The starting design is a helical minibinder of 88 residues that rests against its target, an HTH merR-type domain-containing protein from Oscillospiraceae, using its third and fourth helices and the loop between them.

Target sequence: MTIKELEQRLDLPRASIRYYEQEGLLHPGRGANNYRDYTEEDLCTLEKVKLLRQLHLEVDTIRRIQAGELSLKEALDRQLGELSADQTALERSFRVCRALRAEGESYDALDPRPGCRRPSCS

Starting design: GSLREEILKIAEKAKEIEDGEDALDLFIKNAKKLAVKKSKEKSEEGIKILKDLKKAYMNVYREEGYETKKMVEDFAEDVIQDFDEVFN

The two are predicted to dock like this:
């Protein structure tokens, strides 16, 4: 199949497909007209790549999984740890935002340290 | 020469540009002229192809750090394929 057909079936921009090929995540063949001829195996590979990228796995990590240098389980365990840390940081940011909004302080009165009270900067 | 050969010449000039967006803009400038030369009636379709491809490639360039020379080569391959469908 052509890159255009692959783009439509995957709902993935062909620029991304070209980039993933360049990074070594797939190795499509060439047709009689010297255009890339993608197979159903290439489609299946790209569906997996698309999913793992949506989970924020790096391209290099996906390449190592494909090469058998890193198991999928190990990669996902590591990614869950990173996502959990990000979630905790985001929850803290929500709490600080809400607290500051509730206080109603102006920018000049803003004190970045908890419990610190200072004259406003002018 | 052939459509492919003309687009590859455009690509070689664009590959001399270090900045990815500037490289694609130079490519598109020359490819628009080629599209009009091939068919005034179909040139609008060719221009739309170039605009849509630029948008897609610039998204990847900014997000993933696509190397400019390699991006221009891949962009050219897509332009060749799409223009072949329109003008041939």
């Amino acid at each position: 199949m052509t890159i255009k057909e692959l783009e439509q079936r995957l709902d993935l921009p062909r620029a991304s497909i070209r980039y993933y090929e360049q990074e070594g995540l797939l190795h499509p063949g060439r047709g009689a007209n010297n255009y890339r001829d993608y197979t159903e195996e290439d489609l299946c590979t790209l569906e997996k790549v698309k999913l793992l990228r949506q989970l924020h796995l790096e391209v290099d990590t996906i390449r190592r999984i494909q090469a058998g240098e890193l198991s999928l389980k190990e990669a996902l365990d590591r990614q869950l740890g990173e996502l959990s840390a990000d979630q905790t940081a985001l929850e803290r940011s929500f709490r600080v935002c809400r607290a500051l909004r509730a206080e109603g302080e102006s920018y000049d009165a803003l004190d970045p340290r908890p419990g610190c009270r200072r004259p406003s900067c002018s | 020469g052939s459509l492919r050969e003309e687009i590859l010449k455009i690509a070689e000039k664009a590959k001399e540009i270090e900045d990815g967006e500037d490289a694609l803009d130079l490519f598109i400038k020359n490819a628009k002229k080629l599209a009009v030369k091939k068919s005034k009636e179909k040139s609008e379709e060719g221009i739309k192809i170039l605009k849509d491809l630029k948008k897609a490639y610039m998204n990847v360039y900014r997000e993933e750090g696509y190397e400019t020379k390699k991006m221009v080569e891949d962009f050219a391959e897509d332009v060749i394929q799409d223009f072949d469908e329109v003008f041939n």

On the binder's third helix, Leu53, Tyr57 and Val60 lie against the target helix that carries Arg14, Ala15 and Tyr19. Binder Glu64 meets target Tyr19 and forms a salt bridge with target Arg53, while binder Tyr66 and Lys70 touch target Gln22. Along the fourth helix, binder Glu77, Asp78, Asp82 and Glu85 pair with target Arg30, Arg18, Arg14 and Lys4 respectively, and binder Ile80 and Gln81 sit beside target Tyr35.

All structures and binding outcomes here are computational estimates, and none has been measured. Each trial makes substitutions in the running best, which is initially the starting design, and is compared with it.

Trial 1 makes p.Glu64Asp and p.Tyr66Trp, and what happens to predicted binding is that it stays about where it was. The shorter Asp64 keeps the glutamate's contacts with target Tyr19 and Arg53. Trp66 still touches target Tyr19 and Gln22, extends to Ala15 and Arg18, and hydrogen bonds to Gln22. A larger contact area need not mean a better design, and neither substitution is kept.

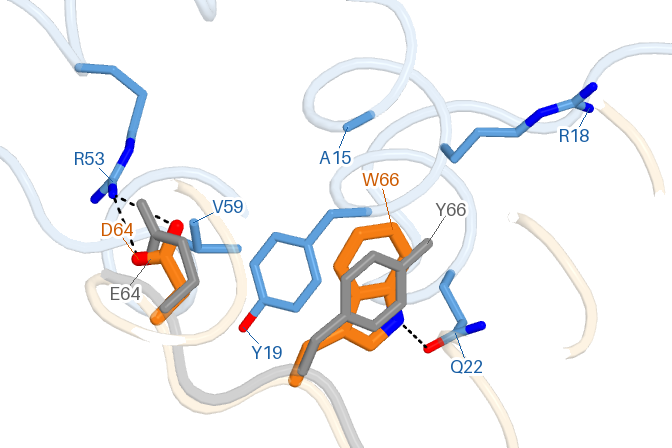
Binder p.Tyr66Trp and p.Glu64Asp near target Ala15, Arg18, Tyr19, Gln22 and Arg53, with old side chains gray, new ones orange and target residues blue. Only one of the repeated predictions is pictured each time, with dashes for its possible hydrogen bonds; the text goes by what most predictions agree on, which may be fewer bonds.

With p.Ser43Ala, in trial 2, the binder is predicted to hold the target about as firmly as before. Neither side chain at this third-helix position has a steady target contact, which probably explains the indifference. Elsewhere, target Gln22 trades its contact with binder Tyr66 for one with Asp74. Ser43 stays.

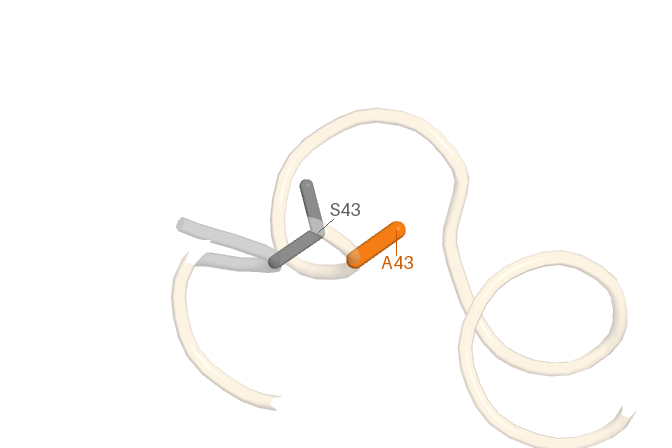
Binder p.Ser43Ala, with no target residue close enough to draw.

In trial 3, p.Ala11Lys keeps computed binding roughly steady. This first-helix position makes no lasting contact with the target as either alanine or lysine, so the new charge has no partner there. Binder Tyr66 again slips off target Gln22, at no evident cost, and the running best is unchanged.

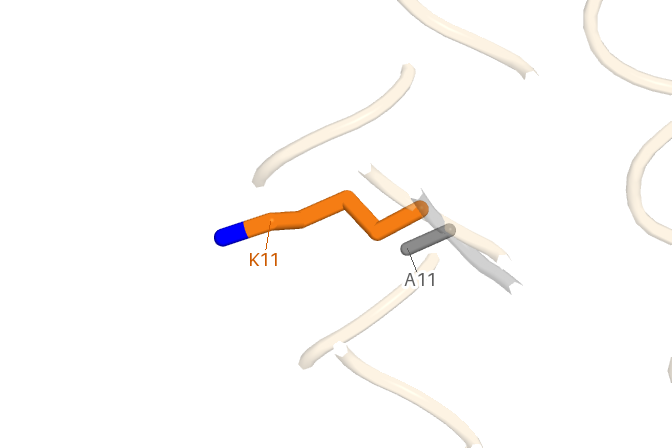
Binder p.Ala11Lys, with no target residue near enough to show.

For trial 4, which pairs p.Leu53His with p.Val60Leu, the direction of predicted binding is downward. In the running best, binder Leu53 lies against target Arg14, and Val60 against target Ala15 and Tyr19. The variant cannot be placed reliably on the target, so its contacts are unknown. A polar ring may suit the first site poorly, or leucine may crowd the second. Both substitutions are dropped.

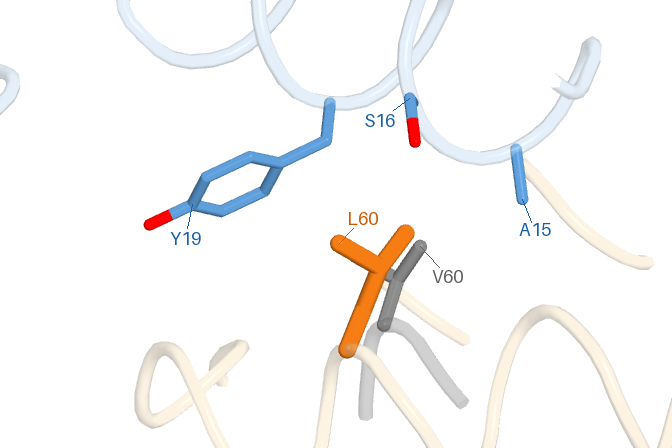
Binder p.Val60Leu beside target Ala15, Ser16 and Tyr19.

Trial 5 introduces p.Lys69Glu and p.Lys70Ala, and according to the prediction this variant binds better than the running best. Both sit on the fourth helix. Position 69 has no steady target contact before or after, and Ala70 touches target Gln22 as the lysine did. A plausible reason is overall charge, since removing lysines and adding a glutamate should suit an arginine-rich target surface. The credit belongs to the pair, which is carried into the new running best.

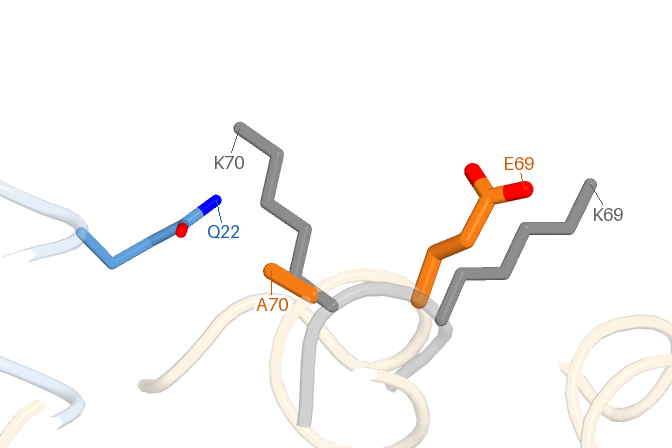
Binder p.Lys70Ala and p.Lys69Glu, shown with target Gln22.

Assuming the binder acquires p.Ile80Met, as in trial 6, the complex is expected to be more stable. In the running best, Ile80 only grazes target Tyr35, whereas Met80 settles against it. Methionine is longer, unbranched and flexible, which probably helps it reach the aromatic ring. Binder Glu77 also gains a salt bridge to target Arg18 and a contact with Tyr35, and binder Leu53 regains target Arg14. This single substitution joins the running best.

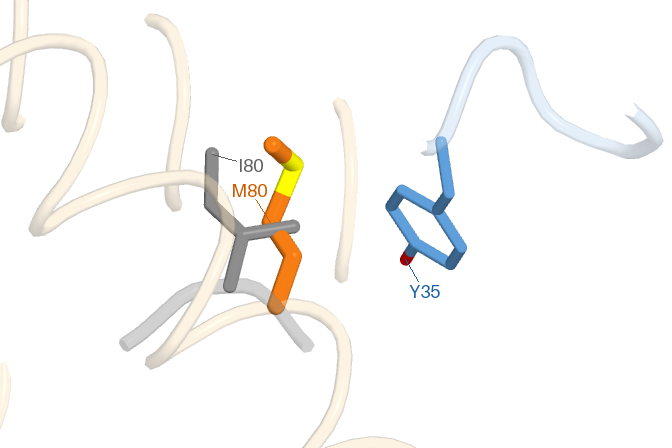
Binder p.Ile80Met beside target Tyr35.

When trial 7 makes p.Leu34Ala and p.Asn59Asp, predicted binding goes up. Neither position, on the second and third helices respectively, has a steady target contact before or after. The gain appears elsewhere: binder Arg4, on the first helix, now lies against target Asn33 and Tyr35 and hydrogen bonds to Tyr35. The helices may have settled differently, or the extra negative charge may help, but we cannot assign the effect to either substitution. Both are carried forward.

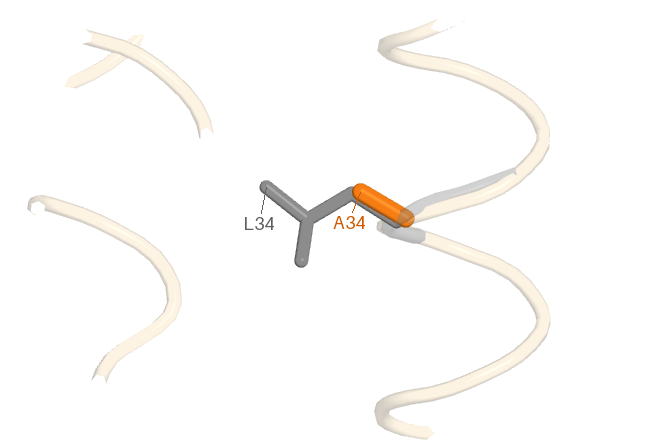
Binder p.Leu34Ala, with no target residue within drawing range.

With p.Glu64Asp and p.Asp82Ile, in trial 8, the modelled binder holds the target less firmly. Asp64 preserves the salt bridge to target Arg53 and adds a backbone hydrogen bond with target Tyr19. Ile82 cannot replace the aspartate's salt bridge and scarcely reaches target Arg14, and binder Val60 loses target Ser16. The missing bridge is the likelier cause, since Asp64 was tolerated in trial 1, though neither substitution is tested alone. The pair is discarded.

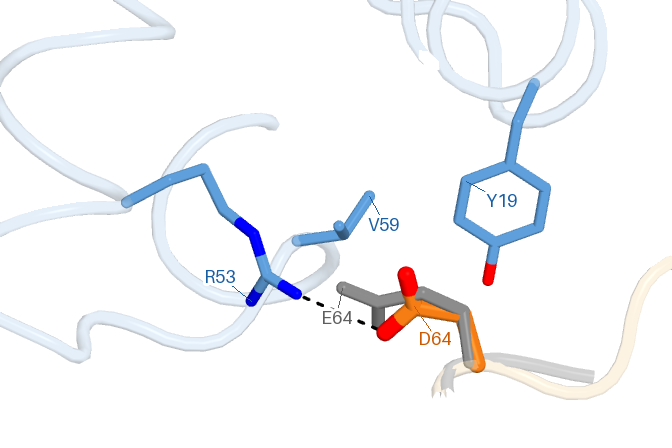
Binder p.Glu64Asp near target Tyr19, Arg53 and Val59.

In trial 9, p.Glu64Phe with p.Glu85Asp lowers predicted binding sharply. Phe64 lies against target Tyr19 and Arg53 but has no charge for the glutamate's salt bridge. Asp85 still pairs with target Lys4. Binder Val60 loses target Ser16, and the hydrogen bonds from binder Tyr66 to the target Tyr19 backbone and from binder Gln81 to target Arg18 disappear. Neither substitution is kept.

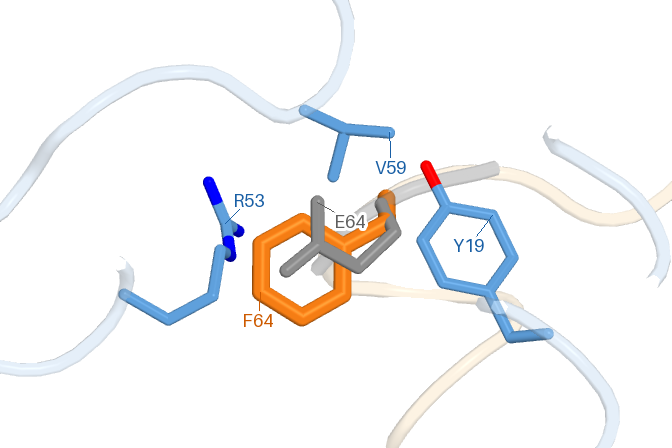
Binder p.Glu64Phe with target Tyr19, Arg53 and Val59.

Trial 10 takes p.Glu64Phe alone, and the direction of computed binding is downward. The ring again touches target Tyr19 and Arg53 without a salt bridge, and the same hydrogen bonds from binder Tyr66 and Gln81 are lost. We can infer that position 64 benefits from an acid. The fall is smaller than in trial 9, suggesting that shortening Glu85 added to the cost there even though its bridge survived. Glu64 remains.

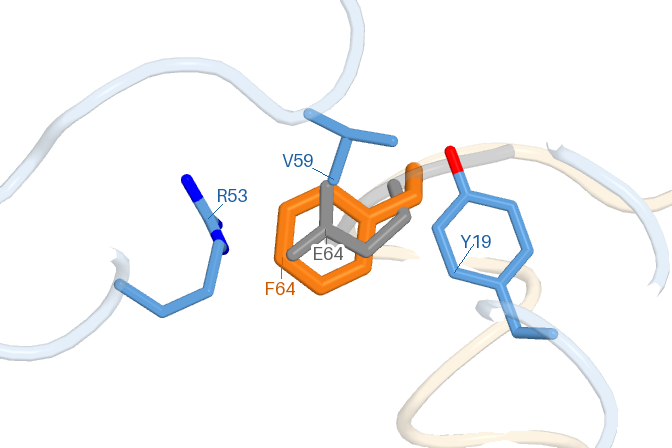
Binder p.Glu64Phe as a single substitution, near target Tyr19, Arg53 and Val59.

The variant in trial 11 carries p.Asp19Glu and p.Lys32Glu, and is predicted to bind much like the running best. Binder position 19 is in a loop and position 32 is on the second helix, and neither has a steady target contact in either form. Binder Asp74 loses its hydrogen bond to target Gln22. Making the binder more negative is evidently no guarantee of a gain, and the pair is set aside.

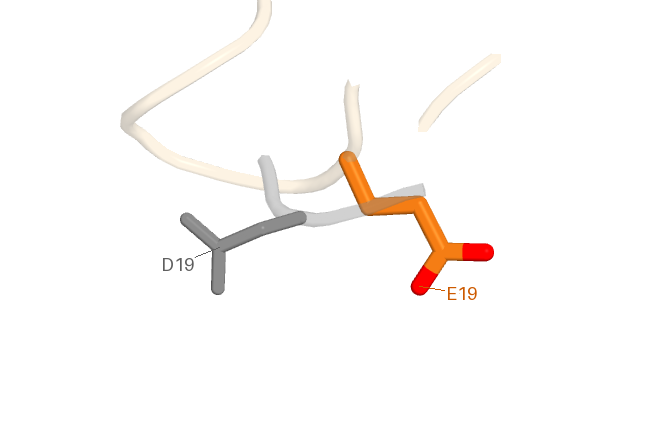
Binder p.Asp19Glu, with no target residue close enough to appear.

If the binder acquires p.Lys32Glu and p.Ser43Ala, as in trial 12, the complex is expected to be about as stable as before. Both positions stay out of steady contact with the target, and binder Glu64 picks up a backbone hydrogen bond with target Tyr19. If charge helped in trial 5, its location probably mattered. The running best stands.

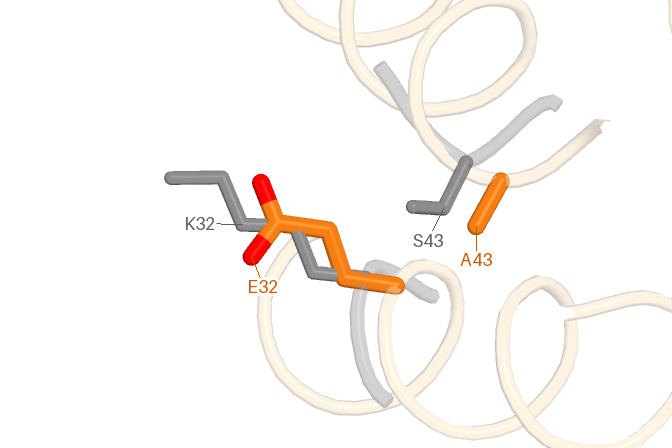
Binder p.Lys32Glu and p.Ser43Ala, with no target residue near enough to draw.

Trial 13 makes p.Gly65Leu and p.Glu85Met, and predicted binding goes down steeply. Gly65, in the binder's loop, brushes target Tyr19, while Leu65 makes no steady contact. Met85 gives up the salt bridge to target Lys4 and only skims that residue. Binder Tyr66 loses its hydrogen bond to the target Tyr19 backbone, and binder Val60 loses target Ser16. Glycine allows backbone angles that leucine resists, so a distorted loop, the lost charge or both could be responsible. Neither is retained.

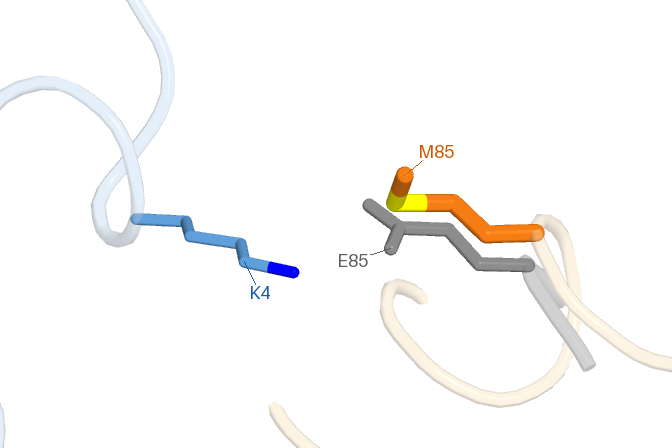
Binder p.Glu85Met beside target Lys4.

With p.Ala70Gly and p.Asp78Glu, in trial 14, the binder is predicted to hold the target far less firmly. Gly70 loses the alanine's contact with target Gln22. Glu78 keeps the contact with target Arg14 and the bridge to Arg18, and also reaches target Ile3. Binder Asp74 gains a bridge to target Arg18 but loses its hydrogen bond to Gln22, and binder Arg4 leaves target Tyr35. Glycine may loosen the fourth helix, or the longer acid may shift its seating. The pair is dropped.

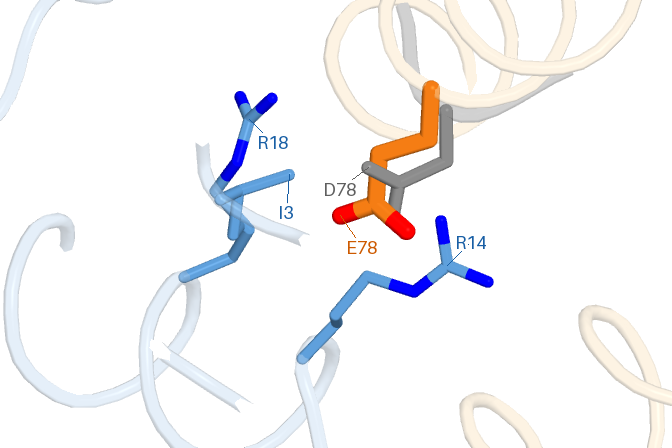
Binder p.Asp78Glu among target Ile3, Arg14 and Arg18.

In trial 15, p.Asp19Glu by itself greatly lowers computed binding. Binder Asp19 has no steady target contact, and the variant yields no trustworthy placement. The contacts do not explain this result, and because the same substitution was tolerated alongside p.Lys32Glu in trial 11, we should be wary of drawing a chemical rule from it. Asp19 stays.

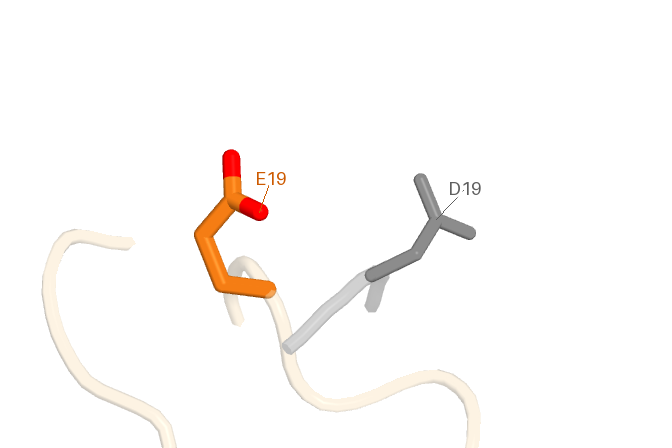
Binder p.Asp19Glu, with the variant laid onto the earlier design's pose and no target residue close enough to draw.

For p.Arg4His with p.Asp82Tyr, in trial 16, predicted binding heads steeply downward. Binder Arg4 lies against target Asn33 and Tyr35, hydrogen bonding to the backbone of the former and to the latter, whereas the shorter His4 holds neither. Tyr82 loses the salt bridge to target Arg14 and finds no steady replacement. At target Tyr19, a hydrogen bond from binder Tyr66 goes and one with Glu64 appears. Either substitution could account for much of the fall, and both are discarded.

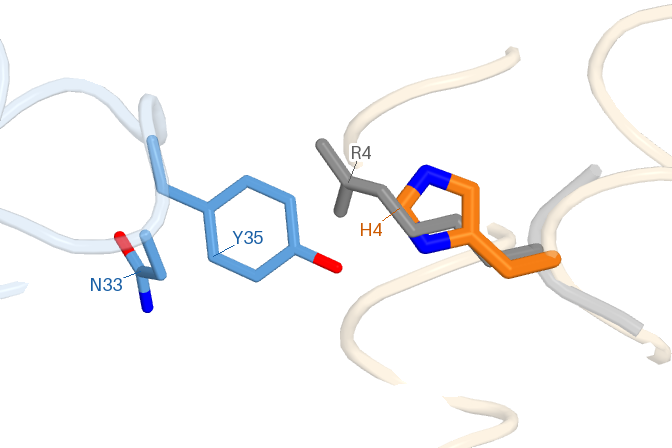
Binder p.Arg4His near target Asn33 and Tyr35.

According to the prediction, the p.Asp78Phe variant of trial 17 binds far worse than the running best. Binder Asp78 rests against target Arg14 and forms a salt bridge with Arg18, while with phenylalanine no dependable arrangement of the complex emerges. A bulky, uncharged ring presumably fits poorly between the arginines. Taken with trial 14, this hints that size matters here as well as charge. The substitution is not kept.

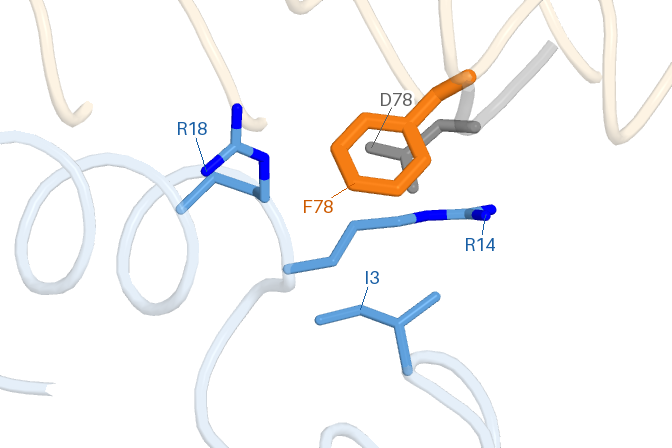
Binder p.Asp78Phe among target Ile3, Arg14 and Arg18.

The best design overall is the one from trial 7, carrying p.Leu34Ala, p.Asn59Asp, p.Lys69Glu, p.Lys70Ala and p.Ile80Met. Its predicted binding is far better than that of the starting design, and its interface is modelled with confidence.

Final design: GSLREEILKIAEKAKEIEDGEDALDLFIKNAKKAAVKKSKEKSEEGIKILKDLKKAYMDVYREEGYETEAMVEDFAEDVMQDFDEVFN

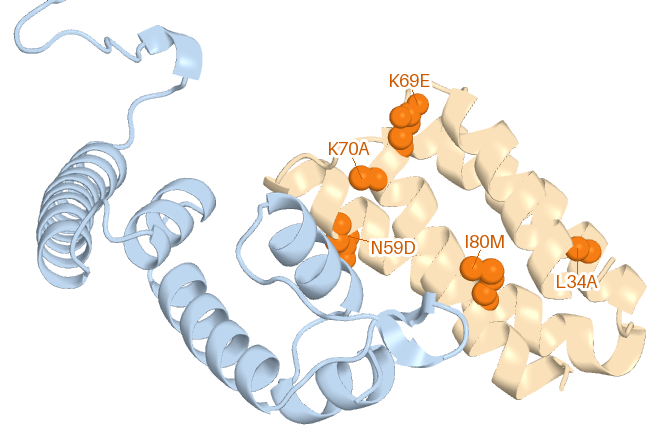
The whole final complex, with the target pale blue, the binder pale orange and the side chains that differ from the start as orange spheres.

What the predictions favor against this target is a binder that meets its positive charges with well-placed acids. Binder Glu64 pairs with target Arg53, Asp78 with Arg18, Asp82 with Arg14 and Glu85 with Lys4, while binder Asp74 and Glu77 both bridge to target Arg36, and Glu77 also to Arg18 and Arg30. The evidence is clearest at positions 64 and 78, where phenylalanine alone is costly. The case for acids at 82 and 85 rests on paired substitutions.

Around target Tyr35, the predictions favor a flexible, nonpolar methionine at binder position 80, accompanied by Arg4, Gln81 and Asp84. Along the target helix from Arg14 to Gln22, they favor keeping binder Leu53, Tyr57 and Val60, an aromatic residue at 66, and a small alanine at 70 together with Glu69. The changes to avoid are those that trade interface acids for uncharged side chains and, less certainly, those that lengthen Asp78, shorten Glu85 or Arg4, replace Gly65, put glycine at 70, or alter Leu53 and Val60 together.